# Side-chain recognition between a minibinder and a Uma2 family endonuclease

The target was a Uma2 family endonuclease from Kitasatospora purpeofusca.

Target sequence: MSSVVLGLPERSRVEVIGGEFVVAPYPPVVHAAIRSDLHEGLFRAESRDEGFPWQVLQHVGVDLAEVWDGYCPDLVLVSAEVDLLESAEDRYLRPDEISLVAEVTAYPGAHNDRRPVSGKPTKWSGYARSGVPCYLLVDRDPRQPGVTLFGEPNKAEAAYRTLG

Starting minibinder sequence: MSFLDADRDGLISFSDYKAFQERYAKDNPLRRAVAPVRVAAHYRLMGRDRGRYVDALFEGEFDEEEAEEFDEEFRRFRRR

Structure prediction before any mutation:
Amino acid sequence: MSSVVLGLPERSRVEVIGGEFVVAPYPPVVHAAIRSDLHEGLFRAESRDEGFPWQVLQHVGVDLAEVWDGYCPDLVLVSAEVDLLESAEDRYLRPDEISLVAEVTAYPGAHNDRRPVSGKPTKWSGYARSGVPCYLLVDRDPRQPGVTLFGEPNKAEAAYRTLG
Amino acid sequence: MSFLDADRDGLISFSDYKAFQERYAKDNPLRRAVAPVRVAAHYRLMGRDRGRYVDALFEGEFDEEEAEEFDEEFRRFRRR
Repeated sequence: MSSVVLGLPERSRVEVIGGEFVVAPYPPVVHAAIRSDLHEGLFRAESRDEGFPWQVLQHVGVDLAEVWDGYCPDLVLVSAEVDLLESAEDRYLRPDEISLVAEVTAYPGAHNDRRPVSGKPTKWSGYARSGVPCYLLVDRDPRQPGVTLFGEPNKAEAAYRTLG
Repeated sequence: MSFLDADRDGLISFSDYKAFQERYAKDNPLRRAVAPVRVAAHYRLMGRDRGRYVDALFEGEFDEEEAEEFDEEFRRFRRR
């Protein structure tokens, strides 16, 4: 069923977070610019290092079977060993294929990129529960903007440690 | 401590970046790869020009004169 029939924005992202459907509107120019900055920087790092052990993807579905969720992160680093052309069949990434996920906040819904405040799951806790090793958060909150790297997930607590 | 004092109002000096690389990133390929990306994202969030400084971080090499030139530009910009 198309997004037009459902009344969704033309280019909307539909995710399942904590078992609930979450629809994000098309992001503003500055969000796209930041996502482009992330990819450009990683591409430069890849170009300098032939042994760069990751593949950079954007706008790809991740199946978090362990928590019955599905996310569409802004950017992911996938292990170089993963065959992206394996089968022409539609598939989503699995957490064990991912070395890092980057999320750039947008509105509404920026709370879904952050550590839970109320105990309700977010993408941050879902990635941690699923064992995704690193989570890079680019928070556009004008009151407290920041670029934070999280890692060392604790699956039982569904939480990351802030890395330096 | 935070990555490069990203939560502060200030700019990121070359000296701060260098200290971060030596302390936290030198033995971790992923942290090393994302460090200049984090600086670029920080400058975008602050509405500042990424400019020559950020591009030089991606190239990975500065001599002492270049580092001082960038830090002097940083101090001059801050005084405004």

All structures and binding outcomes described here were predicted computationally, and none was measured.

## Helix 2 and the following loop

The first variant replaced L with E at position 45, in binder helix 2, where the leucine lay against target V138, R140, P145 and G146. It ranked lower than the starting design, which remained the current lead. No reliable pose emerged for the glutamate. Despite the nearby arginine, this patch is largely nonpolar, and burying a carboxylate there was probably costly.

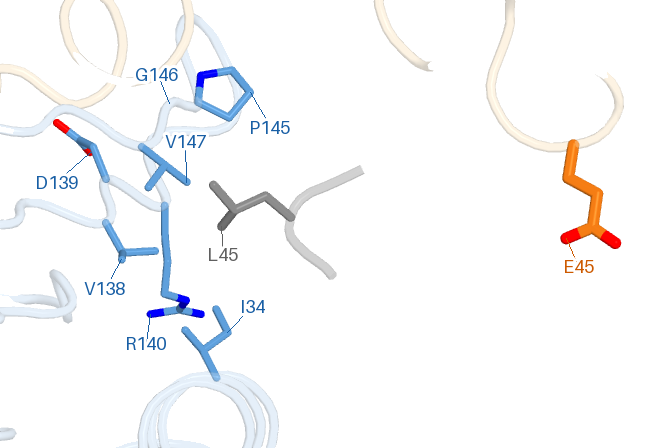
L to E at position 45, overlaid on the earlier pose, with the old side chain gray, the new one orange and target residues including V138, R140 and P145 blue. Dashes in these pictures mark polar contacts in a single prediction; some don't hold up in repeat predictions, and the text doesn't count them.

R to A at position 38 removed a side chain that rested on target L136 and V147 and hydrogen-bonded to the V147 backbone. This variant outperformed the start in silico and became the current lead. The alanine only grazed those residues, but binder F20, L30 and V34 gained contacts with target L163, S99 and L100, respectively. Binder R50 lost its salt bridges to target D37 and E40. Removing a long, charged side chain from a hydrophobic surface may have let the binder settle more favorably.

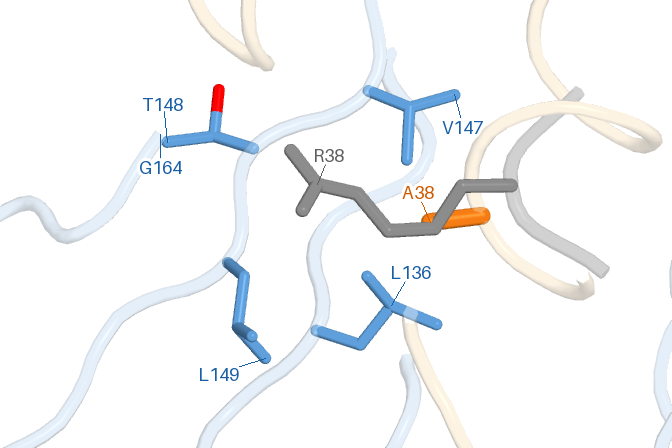
R to A at position 38, beside target L136 and V147.

G to P at position 51 altered a loop residue with no persistent target contact. The variant ranked higher, and the proline was carried forward. It too stayed clear of the target, and some interactions elsewhere disappeared, including a salt bridge from binder D55 to target R44. The contacts did not explain the gain, although proline may have stiffened the loop in a useful conformation.

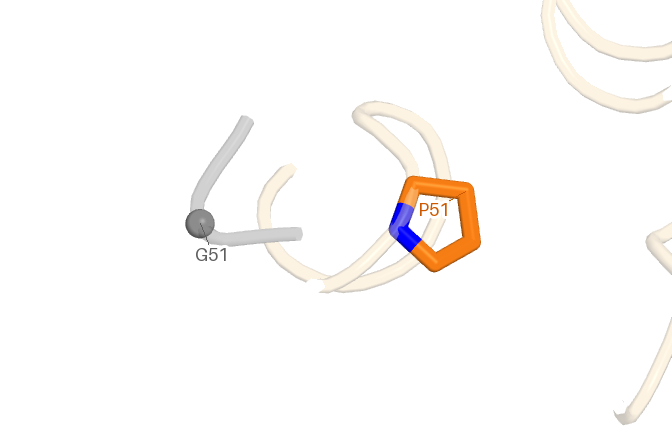
G to P at position 51, with the old binder overlaid on the new pose and no target residue near enough to draw.

## The N-terminal half of helix 2

Binder V37 sat against L38, G41 and L42 on a target helix. With V to S at position 37, the design underperformed the current lead. Serine hydrogen-bonded to the backbone of target L38 and L42 but kept close packing only with L38. The new bonds apparently did not repay the loss of valine's nonpolar fit.

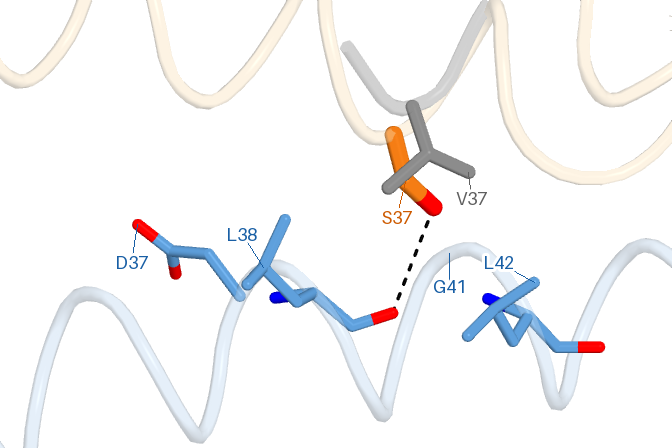
V to S at position 37, facing target L38, G41 and L42.

L to Y at position 30 changed a residue nestled among target W54, S99, L100 and C134. The result ranked far lower. Tyrosine still met W54 and S99 but lost L100 and C134, and fresh contacts from binder A33 and V34 did not compensate. The rigid ring probably could not enter the space that leucine had filled.

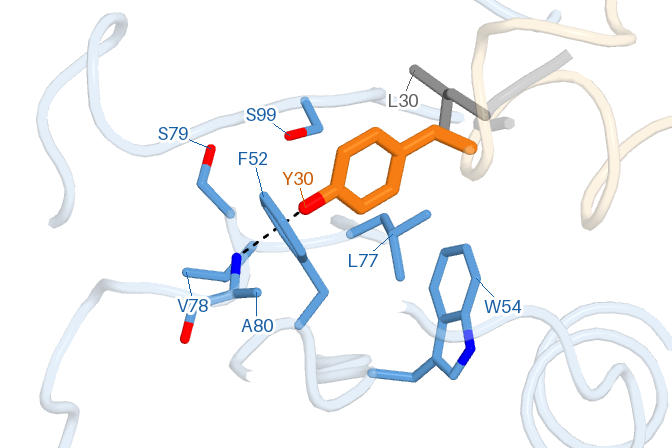
L to Y at position 30, near target F52, W54 and S99.

The same leucine, with the same neighbors, was the site of L to R at position 30. This variant ranked lower than the current lead. Arginine reached target W54, S99, P133 and C134 and hydrogen-bonded to the S99 backbone, but it also missed L100. Its flexible chain may have imitated leucine better than tyrosine did, while still bringing charge to a mostly hydrophobic site.

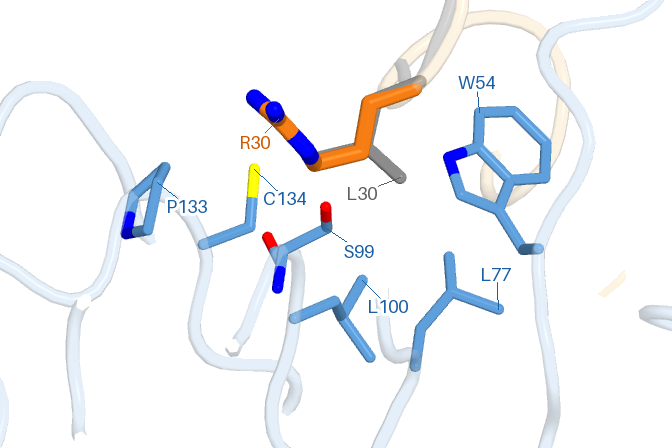
L to R at position 30, among target W54, S99, L100, P133 and C134.

V to F at position 37 enlarged the side chain facing target L38, G41 and L42. It underperformed by a wide margin, and the binder could not be placed with confidence. A helical glycine such as target G41 leaves a shallow hollow, which plausibly had room for valine but not for a phenyl ring.

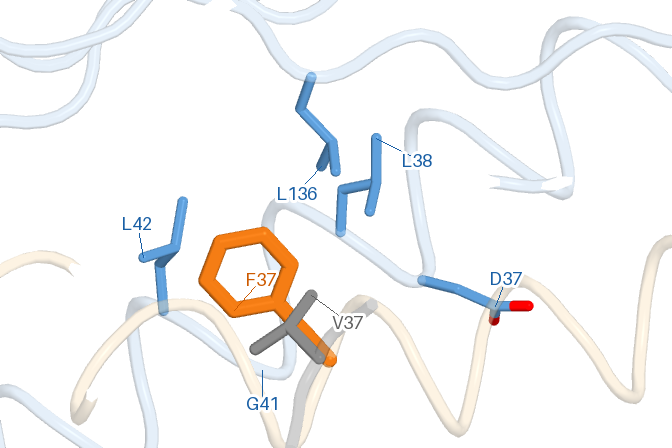
V to F at position 37, with target L38, G41 and L42.

A to S at position 33 added a hydroxyl to a residue touching target F52. The ranking was essentially unchanged, and alanine stayed. Serine preserved the contact, while binder F3 gained one with target L149. Either small side chain seemed acceptable here.

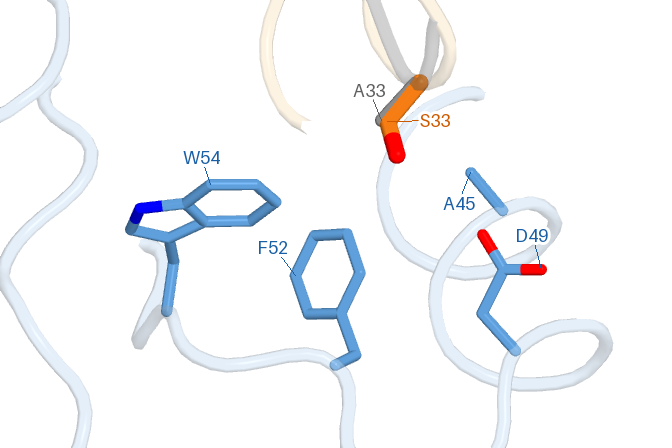
A to S at position 33, beside target F52 and W54.

## Side chains facing the target's strands

In binder helix 1, F to H at position 20 replaced a ring that leaned on target L149 and L163. The variant ranked level with the current lead and was not retained. Histidine held no lasting target contact, but binder F3 gained a backbone hydrogen bond with target V147, and binder V34 reached target L136. These gains may have offset the loss, or the phenylalanine may have contributed little.

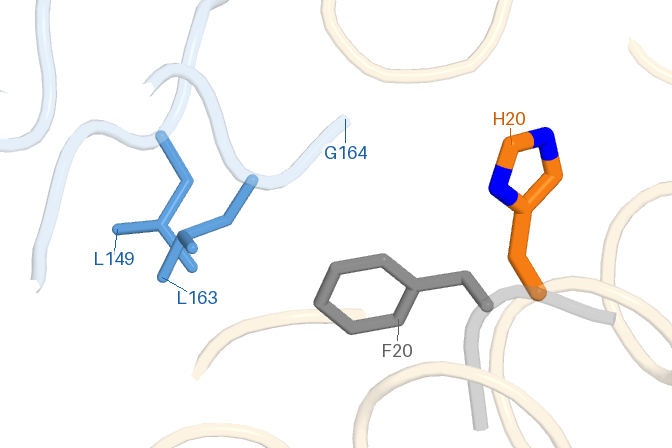
F to H at position 20, near target L149, L163 and G164.

L to Q at position 45 returned to the leucine covering target V138, R140, P145 and G146. This replacement underperformed in silico. Glutamine kept only V138 and P145. Because a neutral amide and a carboxylate had both lowered the ranking, polarity seemed a likelier cause than charge alone.

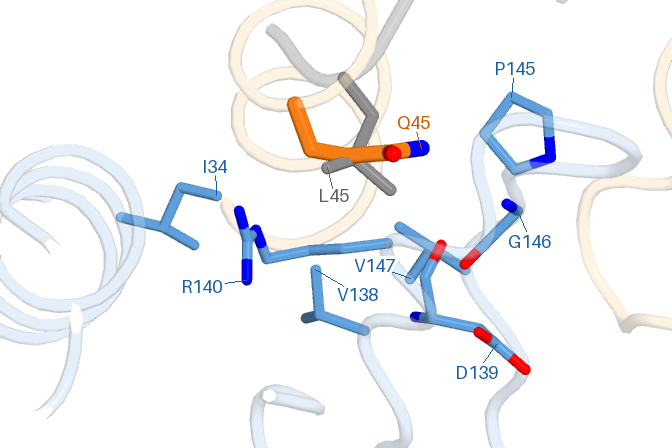
L to Q at position 45, with target V138, R140, P145 and G146.

In the current lead, binder A41 merely brushed target L38 and V147. A to S at position 41 made no appreciable difference and was left behind. Serine touched the same residues just as lightly, while binder V34 and R44 gained packing against target L136 and D37, respectively. The loose fit presumably left space for a hydroxyl.

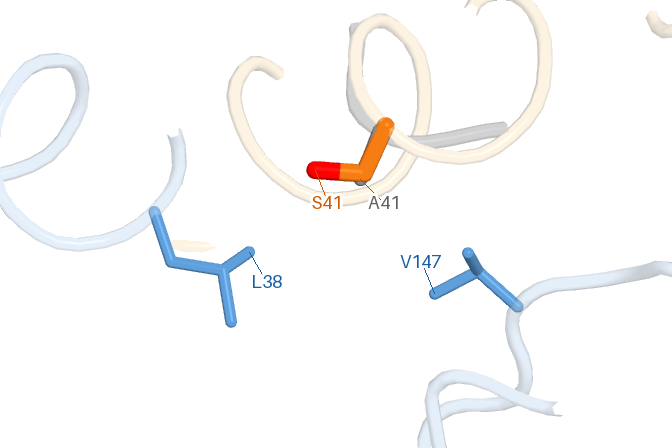
A to S at position 41, beside target L38 and V147.

One variant combined L to V at position 45, on the target patch around V138 and P145, with L to F at position 57, where the leucine skimmed target R48. It ranked about the same, so neither replacement was kept. Valine retained only target P145 and G146, phenylalanine found no stable partner, and binder H42 gained a hydrogen bond to the backbone of target V147. A smaller nonpolar residue thus appeared tolerable at position 45, though valine was not tested alone.

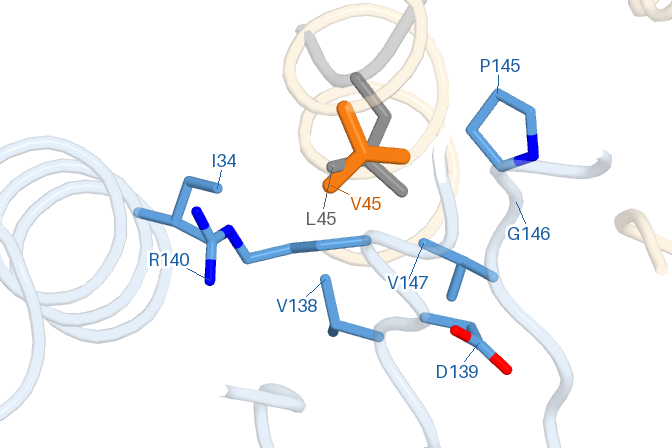
L to V at position 45, near target V138, P145 and G146.

## Around target R48

L to F at position 57 was next paired with E to F at position 66. The leucine, in binder helix 3, lightly touched target R48, whereas the glutamate, in helix 4, had no regular target contact. The pair performed on a par with the current lead and was not adopted. Binder F57 only grazed target R48 and F66 stayed unengaged, suggesting that aromatic bulk added little without a surface to cover.

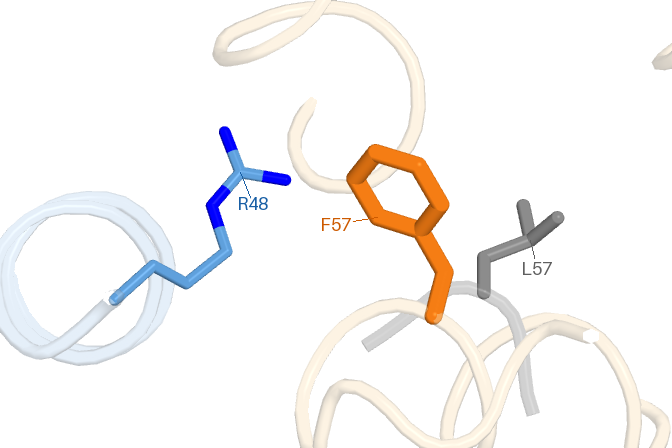
L to F at position 57, beside target R48.

P to Q at position 36 came together with V to F at position 37. The proline had marginal contact with target R48, and the valine fitted against target L38, G41 and L42. This variant ranked much lower and yielded no dependable pose. Phenylalanine had produced a similar result alone, so it probably sufficed to explain the drop, and the effect of glutamine remained unknown.

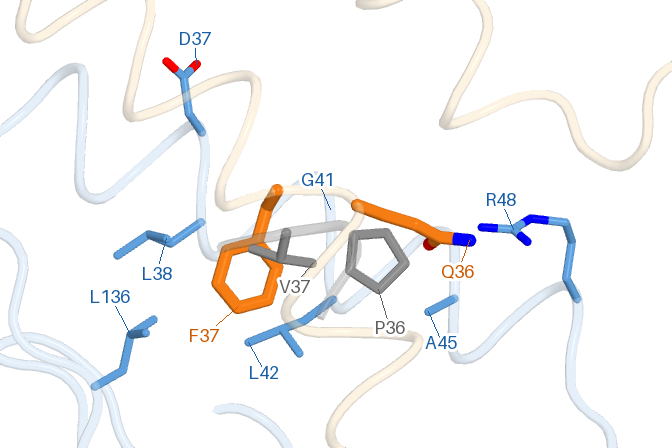
V to F at position 37 and P to Q at position 36, with target L38, G41, L42 and R48.

G to E at position 60 put an acidic side chain on a loop residue at the fringe of target R48. The ranking hardly moved, and glycine remained. Glutamate made the same faint contact and formed no salt bridge, so proximity to an opposite charge was apparently not enough.

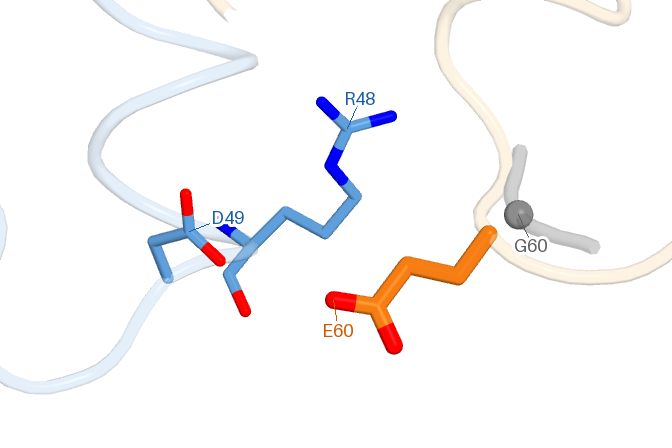
G to E at position 60, near target R48 and D49.

## The binder's N terminus and the target's C-terminal strands

M to S at position 1 changed a terminal residue with no sustained target contact. The variant outperformed the current lead and took its place. Serine did not engage the target either, and the only new packing was between binder R44 and target D37. Shedding an exposed hydrophobic side chain may have helped, but the contacts gave no clear explanation.

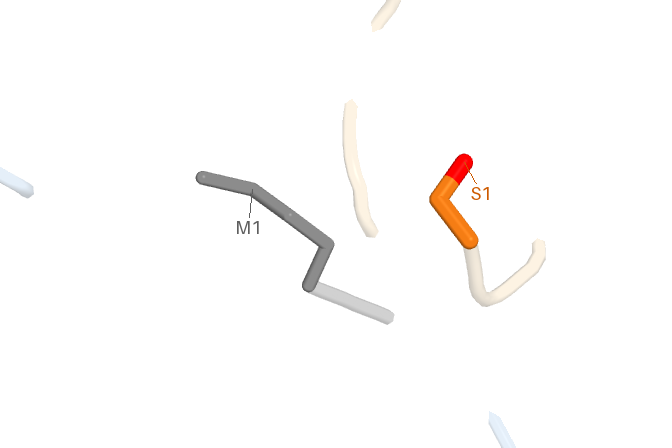
M to S at position 1, with the old binder overlaid on the new pose and no target residue within drawing range.

Q to Y at position 21 accompanied R to I at position 31. The glutamine had no consistent target partner, while the arginine formed a salt bridge with target E152 and lay against target L163. Together the replacements ranked higher, and both were kept. Tyrosine remained off the interface, and isoleucine settled on target L149. Binder S2 shifted from target G164 to G146, and binder F3 made a backbone-to-backbone hydrogen bond with target V147. A branched hydrophobic residue may have suited this strand surface, but neither replacement was tested separately.

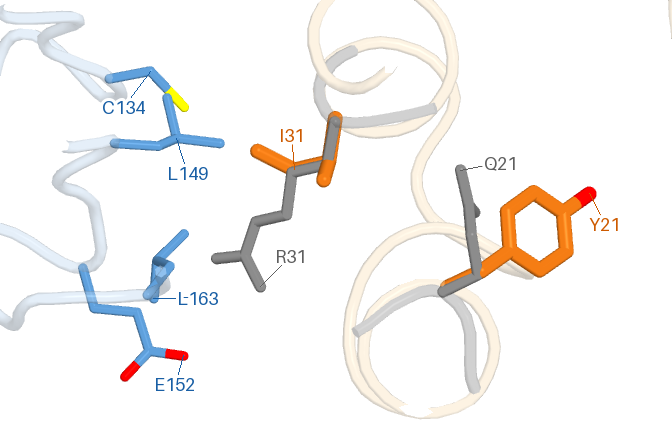
R to I at position 31 and Q to Y at position 21, with target L149, E152 and L163.

## The interface as a whole

That variant was the best overall, ranking far higher than the start with a confidently predicted interface. It carried M to S at position 1, Q to Y at position 21, R to I at position 31, R to A at position 38 and G to P at position 51.

Final minibinder sequence: SSFLDADRDGLISFSDYKAFYERYAKDNPLIRAVAPVAVAAHYRLMGRDRPRYVDALFEGEFDEEEAEEFDEEFRRFRRR

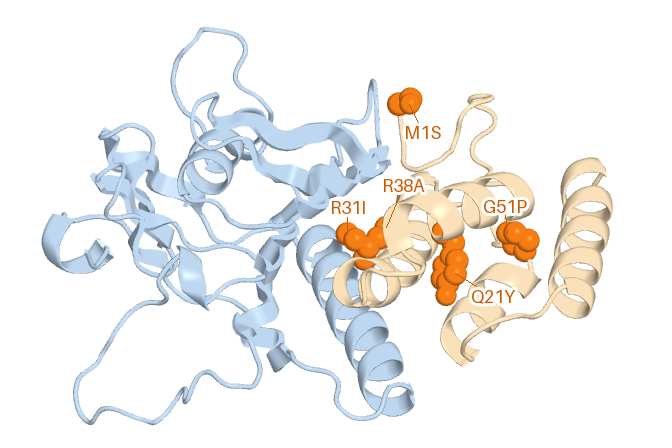
The final complex, with the target pale blue, the binder pale orange and side chains that differ from the start as orange spheres.

The predictions favored a nonpolar face on binder helix 2, carried by positions 30, 37 and 45. Leucine suited position 30, against target W54, S99 and C134. Compact valine suited position 37, over target L38, G41 and L42. Position 45 called for leucine, or possibly valine, near target P145 and G146. In the final model, these were flanked by backbone pairing of binder F3 with target V147, a salt bridge from binder R44 to target D37, and binder F58 against target G41 and R44.

The rankings also favored alanine over arginine at position 38, proline at 51, serine at 1, and isoleucine at 31 together with tyrosine at 21. The replacements tried at positions 20, 33, 41, 57, 60 and 66 mattered little. For predicted binding, the choices to avoid were polar or acidic side chains at position 45, tyrosine or arginine at 30, and either a small polar residue or a bulky ring at 37.